# A minibinder against a helical face of a Pedobacter transposase

The site on this PD-(D/E)XK nuclease family transposase from Pedobacter poses a problem of mixed chemistry. Its helices present phenylalanines and aliphatic side chains among acidic and basic residues, so a binder has to cover a greasy surface without stranding the neighbouring charges.

Target sequence: MKTPANLSSKSLQYYVEAKHWTSDLEFFKVETSFFHRLLDDYFIRLTSPYFIEKLKAIEAKLLKFEEERHQTDKVLTEQLTKVELMAEDIMPEDLEGIENKQSKLQDLMTTLIKDYRETKKELFDIVEKVMKDESLFNDI

Starting binder, 69 residues: DERREKMEEILEALEEFLDSGPGSGSSSSKPSPLFDLIFAFFDLLLDDDYDDNARELFKRFVRVFDRFV

The predicted pose of the binder on its target:
């Protein structure tokens, strides 16, 4: 019987970090789903021509982000599965392989989060401007 | 923090409003509190350091938003 105690502490640290990234990617999916509903159900229908080009550009950036999130999630899932198989002694531990993929994932996640934050800022700025120009938030 | 507590209070009031059904003596009014919450969530959604409780609060808000749209 082989136990997870044979997995190096460094491989376990990478696994925990990757699990945190999985939670981040899942939350980003909740966010983008909301942003699309906000744009599609409210703002595109109410927007004057002045705002429409900006809203289209933001939606295109969201779609690009969603594709990149999905691709990053695939690589992340492969890493998690590999570590799990090593922890169960189904595969021999390959710490160097884990480290190389973890470094790639760190780069992917850093870029993904940075680009997404910029897109969120653009979205929130335009949403605030549209709501101030529409009388949706008059006296409450 | 105090901001999160205020957001929770507004969300609870909105949930109670939705659960009361058609209000007698109330006409078809706009859901202004919903958009107040959207603005309150903007800073939260840009803060990558917020904890799981804040993320759960946003998920709860999304479920309320789904009932309006």
């Amino acid at each position: 019987m082989k136990t997870p105690a044979n997995l190096s502490s460094k491989s376990l640290q990478y696994y925990v970090e990757a699990k945190h990234w999985t939670s981040d990617l899942e939350f980003f999916k909740v966010e983008t789903s909301f942003f699309h509903r906000l744009l599609d159900d409210y703002f595109i229908r109410l927007t004057s021509p002045y705002f429409i080009e900006k809203l289209k550009a933001i939606e295109a950036k969201l779609l690009k982000f969603e594709e990149e999130r999905h691709q990053t999630d695939k690589v992340l899932t492969e890493q998690l599965t590999k570590v799990e198989l090593m922890a169960e002694d189904i595969m021999p531990e390959d710490l160097e392989g884990i480290e190389n993929k973890q470094s790639k994932l760190q780069d992917l996640m850093t870029t993904l989060i940075k680009d997404y934050r910029e897109t969120k800022k653009e979205l929130f700025d335009i949403v605030e401007k549209v709501m101030k120009d529409e009388s949706l938030f008059n006296d409450i | 923090d105090e901001r999160r507590e205020k957001m929770e209070e507004i969300l609870e009031a909105l949930e109670e409003f939705l659960d009361s059904g058609p209000g007698s003596g109330s006409s078809s009014s706009k859901p202004s509190p919903l958009f107040d919450l959207i603005f309150a969530f903007f800073d939260l959604l840009l803060d990558d350091d917020y904890d799981d409780n804040a993320r759960e609060l946003f998920k709860r808000f999304v479920r309320v938003f789904d009932r309006f749209v």

No binding was measured; every structure and outcome described here is a computational prediction.

At the start, the binder's helix 2 laid Phe35, Phe39, Phe42, Leu45 and Leu46 across the target, largely along the stretch from Arg117 to Met131. Its helix 3 gathered Phe58, Phe61, Val62 and Phe65 around the target's Phe34, flanked by salt bridges from binder Arg55 to target Asp24 and from binder Asp66 to target Arg37.

## The hydrophobic face of helix 2

In round 1, the binder edits F35L, F42L and L46D decreased its predicted affinity for the target. Leu35 kept the target's Met131 but lost Tyr42, and Leu42 traded Val127 and Glu128 for Phe34. Asp46 gave up leucine's contacts with the target's Arg117, Lys120, Lys121 and Phe124, and the binder moved. An acid might seem suited to that basic patch, but the leucine had probably been using the greasy stems of those side chains.

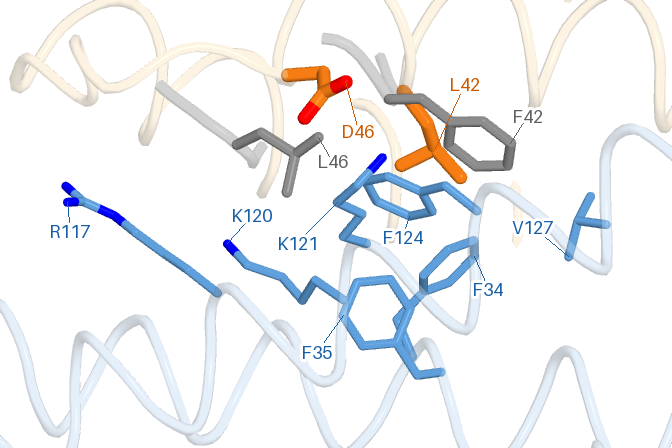
F42L and L46D near the target's Phe34, Arg117 and Phe124, with old side chains in gray, new ones in orange and target residues in blue. Dashes in these pictures mark polar contacts in a single prediction; the text counts only contacts that most of the models share.

Round 2 brought F42A and L45F, and the predicted consequence for complex formation was a loss. Ala42 only grazed the target's Phe124, where the ring had also reached Val127 and Glu128. Phe45, although larger than leucine, let go of the target's Phe27 and Glu31. Added bulk at one position apparently did not replace bulk removed at the other.

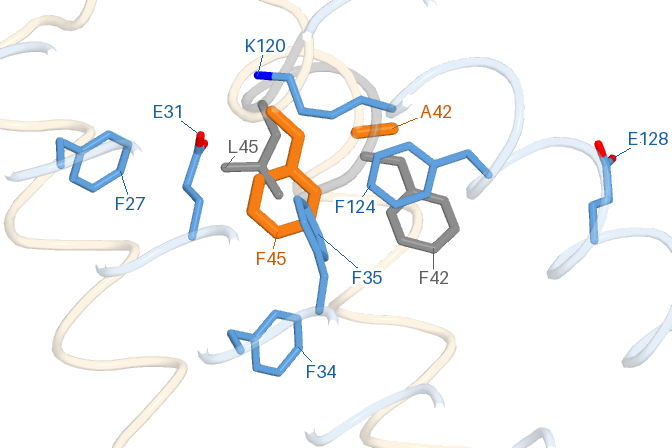
L45F and F42A with the target's Phe27, Glu31, Phe35 and Phe124.

Round 3 examined F35Y, F39H and F61Y, and predicted binding fell far below the starting design. No reliable placement of the binder emerged, so there were no new contacts to read. All three edits put polar atoms on rings that had rested against target residues such as Met131 and Phe34, and the cost of burying them is a plausible cause.

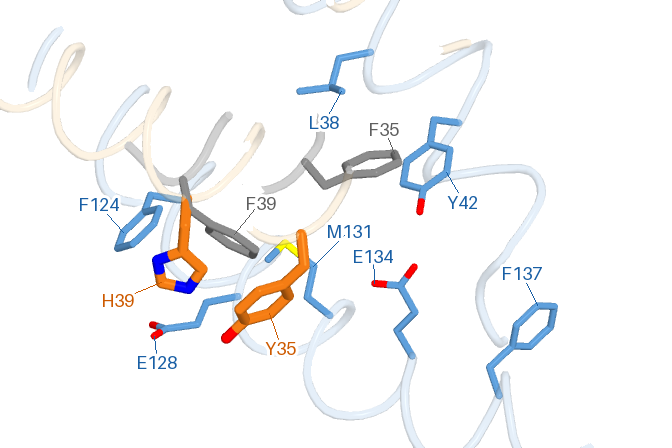
F39H and F35Y near the target's Tyr42, Glu128 and Met131.

## The edges of the interface and the helix 2 core

The round 4 variant, R55N with V69D, was predicted to be far looser than the starting design. Again the binding mode was uncertain. Asparagine could not reproduce the salt bridge from binder Arg55 to target Asp24, and Asp69 put an acid where valine had touched the target's Asp41. Either could have been costly.

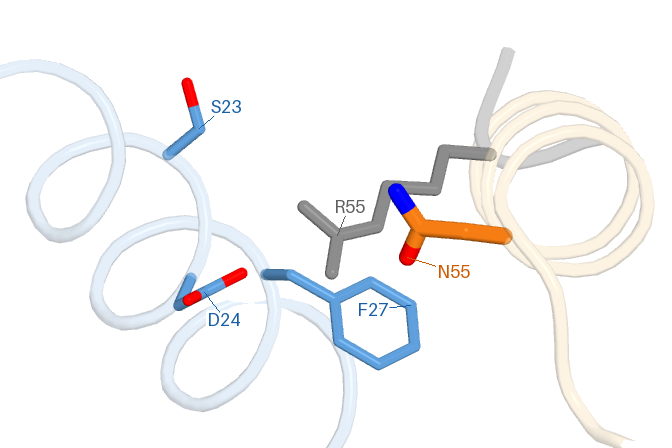
R55N beside the target's Ser23, Asp24 and Phe27.

In round 5, S32Y and F42L lowered the predicted affinity. Tyr32 merely brushed the target's Glu134 and Asn138. Leu42 turned toward the target's Phe34 and Phe35, abandoning Phe124, Val127 and Glu128, while binder Leu45 lost much of its packing. A marginal gain at the rim seemed insufficient to offset a disturbed core.

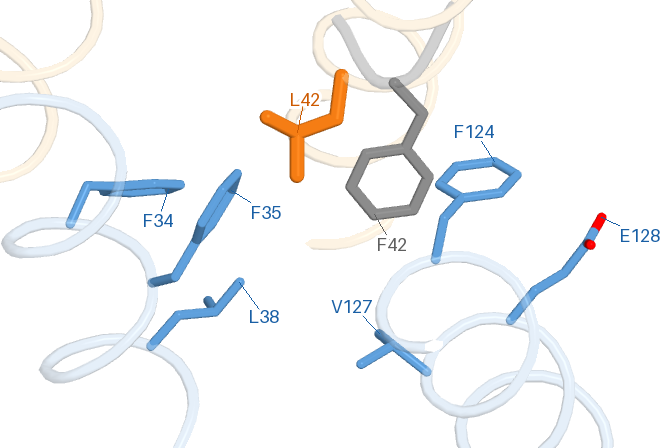
F42L among the target's Phe34, Phe35, Phe124 and Val127.

For D36P and V69I, in round 6, the prediction showed essentially no difference in complex formation. Binder position 36 made no lasting contact with either side chain, and Ile69 only skimmed the target's Arg37 and Asp41. An extra methyl group presumably had little to offer that charged edge.

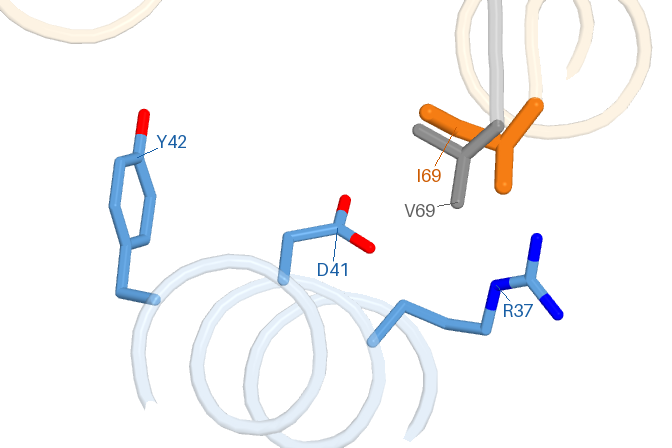
V69I near the target's Arg37, Asp41 and Tyr42.

Round 7 tested F42L, L46D and V69N, with a predicted loss relative to the starting design, which was still the best design so far. Asn69 formed a hydrogen bond to the target's Tyr42. However, Asp46 found no regular partner, and binder Leu45 left the target's Phe27, Glu31 and Phe35, as in round 1. Those losses could have masked any benefit at the tail.

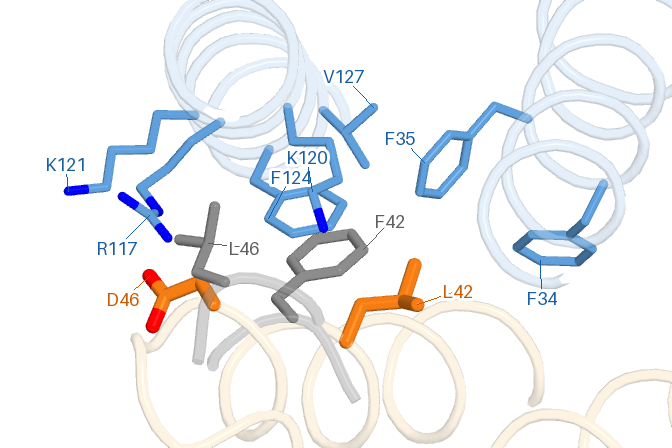
F42L and L46D with the target's Phe34, Arg117, Lys121 and Phe124.

With P31K and V69N, in round 8, the binder was predicted to be tighter. Lys31 lightly touched the target's Tyr42 and Phe137, where proline had made no regular contact. Asn69 again lay against Tyr42 and hydrogen bonded to it, a neutral amide being a reasonable match for a tyrosine beside an acid. Helix 2 was spared the edits of round 7, although the credit could not be divided between lysine and asparagine. Both were carried forward in the new best design so far.

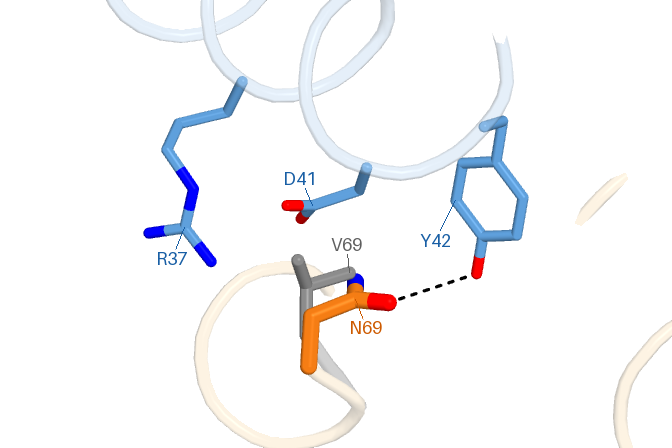
V69N with the target's Arg37, Asp41 and Tyr42.

## Helix 3 and the basic patch opposite Leu46

In round 9, F61L and F65Y left the predicted affinity about the same. Leu61 no longer reached the target's Phe34. Tyr65 dropped Arg37 but kept the target's Phe34, Leu38 and Tyr42, and added a hydrogen bond to Asp41. A gain and a loss may have cancelled, or both may have been small. Neither edit was kept.

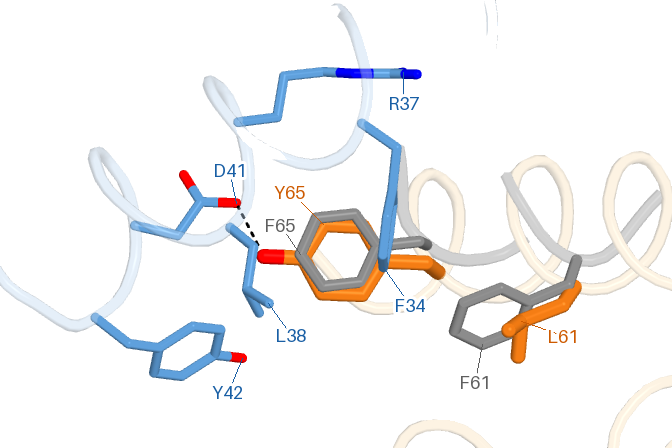
F65Y and F61L near the target's Phe34, Leu38, Asp41 and Tyr42.

Round 10 combined L45H, L46W and F65I, and the predicted effect on the complex was a large loss. The binder settled in a different position. His45 made only glancing contact with the target's Phe124 and Glu128, Trp46 retained just Phe124, and Ile65 just Phe34. Both backbone hydrogen bonds, to the target's Arg117 and Lys120, disappeared, suggesting that the end of helix 2 no longer fitted its site.

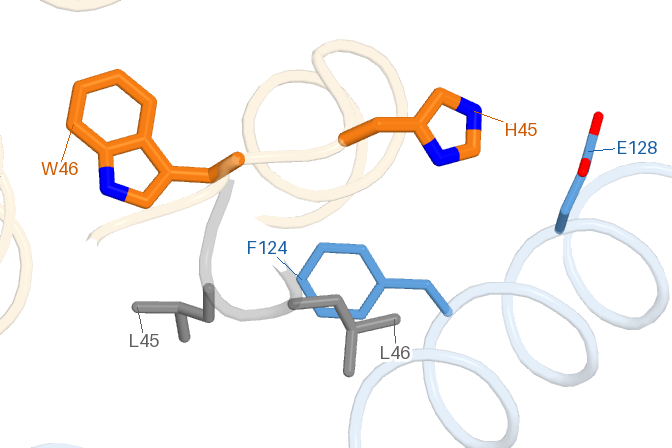
L45H and L46W near the target's Phe124 and Glu128, with the old binder superimposed on the new pose.

Round 11 examined P22G and K59Y, and predicted binding fell below the best design so far. Binder position 22, in a loop, stayed clear of the target, while Tyr59 kept the target's Val30 and added Phe27. The contacts did not explain the loss; a more flexible glycine loop is one possibility.

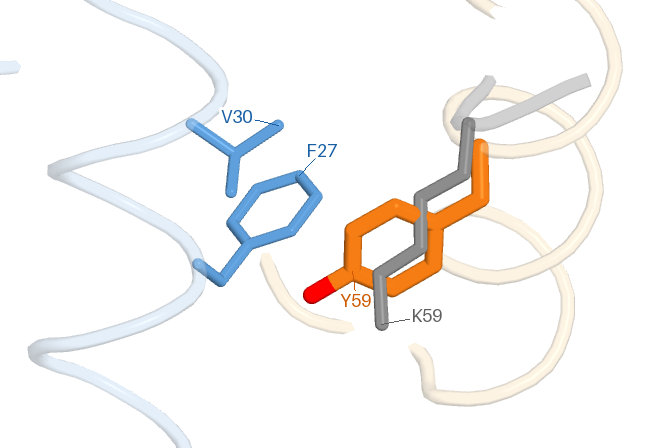
K59Y beside the target's Phe27 and Val30.

The round 12 variant, L46F with F65L, was expected to bind far more loosely. The prediction gave no trustworthy arrangement of the complex. These edits put a rigid ring where leucine had fitted against the target's basic side chains, and removed one from beside its Phe34, Leu38 and Tyr42. Shape therefore seemed to matter as well as hydrophobicity.

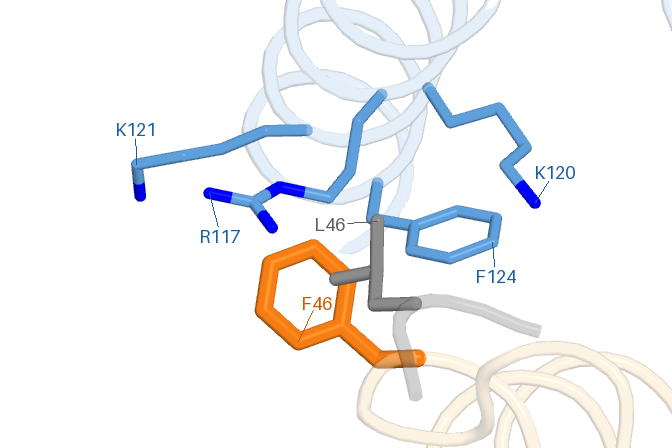
L46F with the target's Arg117, Lys120, Lys121 and Phe124.

In round 13, K31D, L46F and D66N sharply decreased the predicted affinity. Asp31 lost the lysine's light contacts, and Asn66 reduced the salt bridge with the target's Arg37 to a hydrogen bond. Phe46 still touched the target's Lys120 and Lys121 but lost Arg117 and Phe124. Binder Leu45 also lost its backbone hydrogen bond to Lys120, as though the neighbouring ring had displaced it.

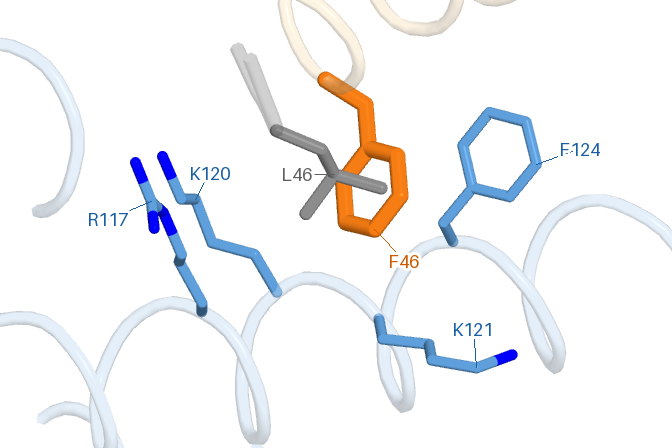
L46F among the target's Arg117, Lys120, Lys121 and Phe124.

## The seam between the target's helices and its C-terminal end

Round 14 brought F39L, F42L and F65Y, and the predicted consequence for complex formation was a gain. Leu39 added the target's Phe124 and Val127 to Glu128 and Met131. Leu42 held Phe124 and Val127 while reaching the target's Phe35 and Leu123, and Tyr65 again hydrogen bonded to Asp41. Binder Lys31 gained a hydrogen bond to the backbone of target Phe137, and binder Phe35 reached Ile140, although Leu45 and Leu46 both left the target's Phe124.

F42L had appeared in three losing variants and F65Y in a neutral one, so context evidently mattered. Perhaps leucines at both 39 and 42 let helix 2 seat more closely, but no variant isolated that effect. All three edits were carried into the new best design so far.

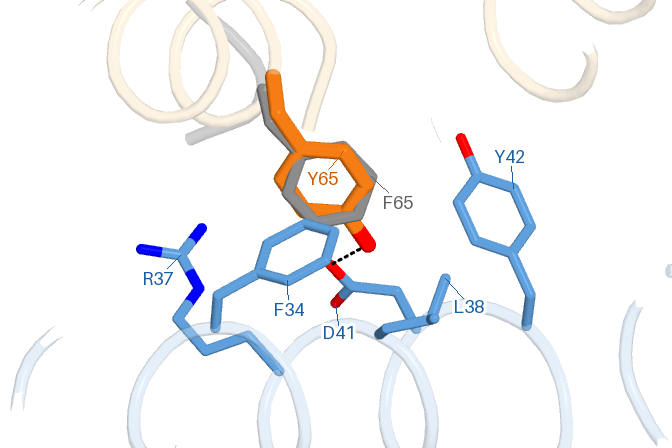
F65Y with the target's Phe34, Leu38, Asp41 and Tyr42.

Round 15 tested S32Y, D43R and D66E, with a large predicted loss relative to the best design so far. Tyr32 hydrogen bonded to the target's Glu134, but Arg43 lost the aspartate's contact with Phe124, and the longer Glu66 scarcely met Arg37. Binder Lys31 and Phe35 also lost contacts with the target's Ile140. Keeping the negative charge at 66 was not enough to keep the salt bridge in this variant.

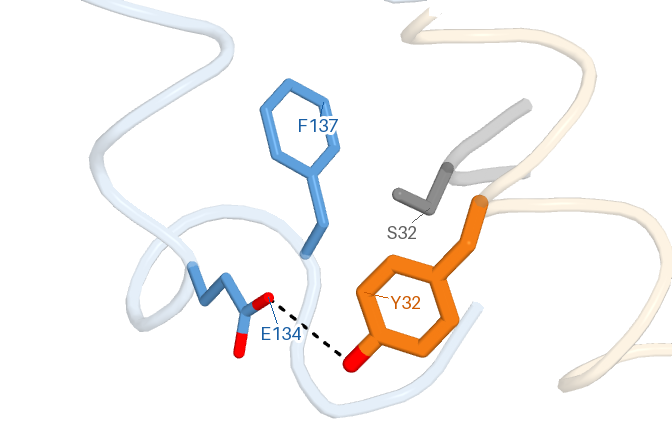
S32Y beside the target's Glu134 and Phe137.

With F35L and L46D, in round 16, the binder was predicted to be far looser. Leu35 kept the target's Tyr42 and Met131 but lost Phe43, Val127, Phe137 and Ile140, and binder Lys31 lost its hydrogen bonds to the target's backbone. This time Asp46 did form a salt bridge with the target's Lys121, but it surrendered Arg117 and Lys120. The ion pair apparently could not repay what was lost.

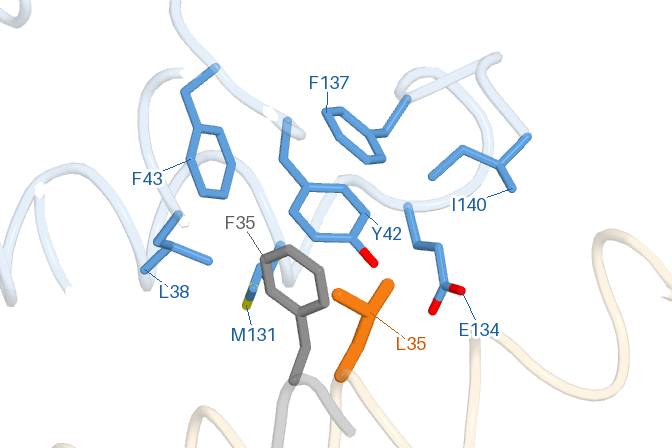
F35L near the target's Tyr42, Phe43, Met131, Phe137 and Ile140.

## The whole interface

The best design overall came from round 14 and carried P31K, F39L, F42L, F65Y and V69N. It was predicted to bind far better than the start, with a confidently modelled interface.

Final binder sequence: DERREKMEEILEALEEFLDSGPGSGSSSSKKSPLFDLILAFLDLLLDDDYDDNARELFKRFVRVYDRFN

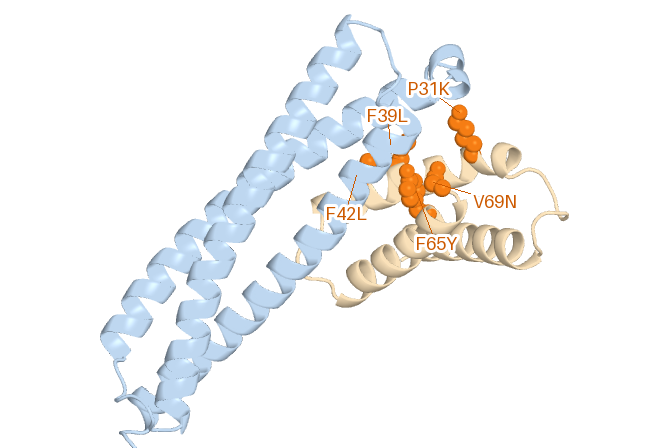
The final complex, with the target in pale blue, the binder in pale orange and side chains that differ from the start as orange spheres.

The predictions favored a hydrophobic helix 2 with particular shapes: phenylalanine at binder position 35 among the target's Tyr42, Met131 and Phe137, leucines together at 39 and 42 against Phe124 and Val127, and leucines at 45 and 46, the latter along the target's basic side chains. On helix 3 they favored an aromatic ring at 65, with Phe58, Phe61 and Val62 retained around the target's Phe34.

At the rim, the favored design paired binder Lys31 with the target's C-terminal backbone, Arg55 with Asp24, Tyr65 with Asp41, Asp66 with Arg37, and Asn69 with Tyr42. Since edits always came in groups, the warnings are inferences, but the predictions argued against acids or aromatics at binder position 46, smaller side chains at 35, aliphatic ones at 65, histidine in the core, and disturbing the flanking salt bridges.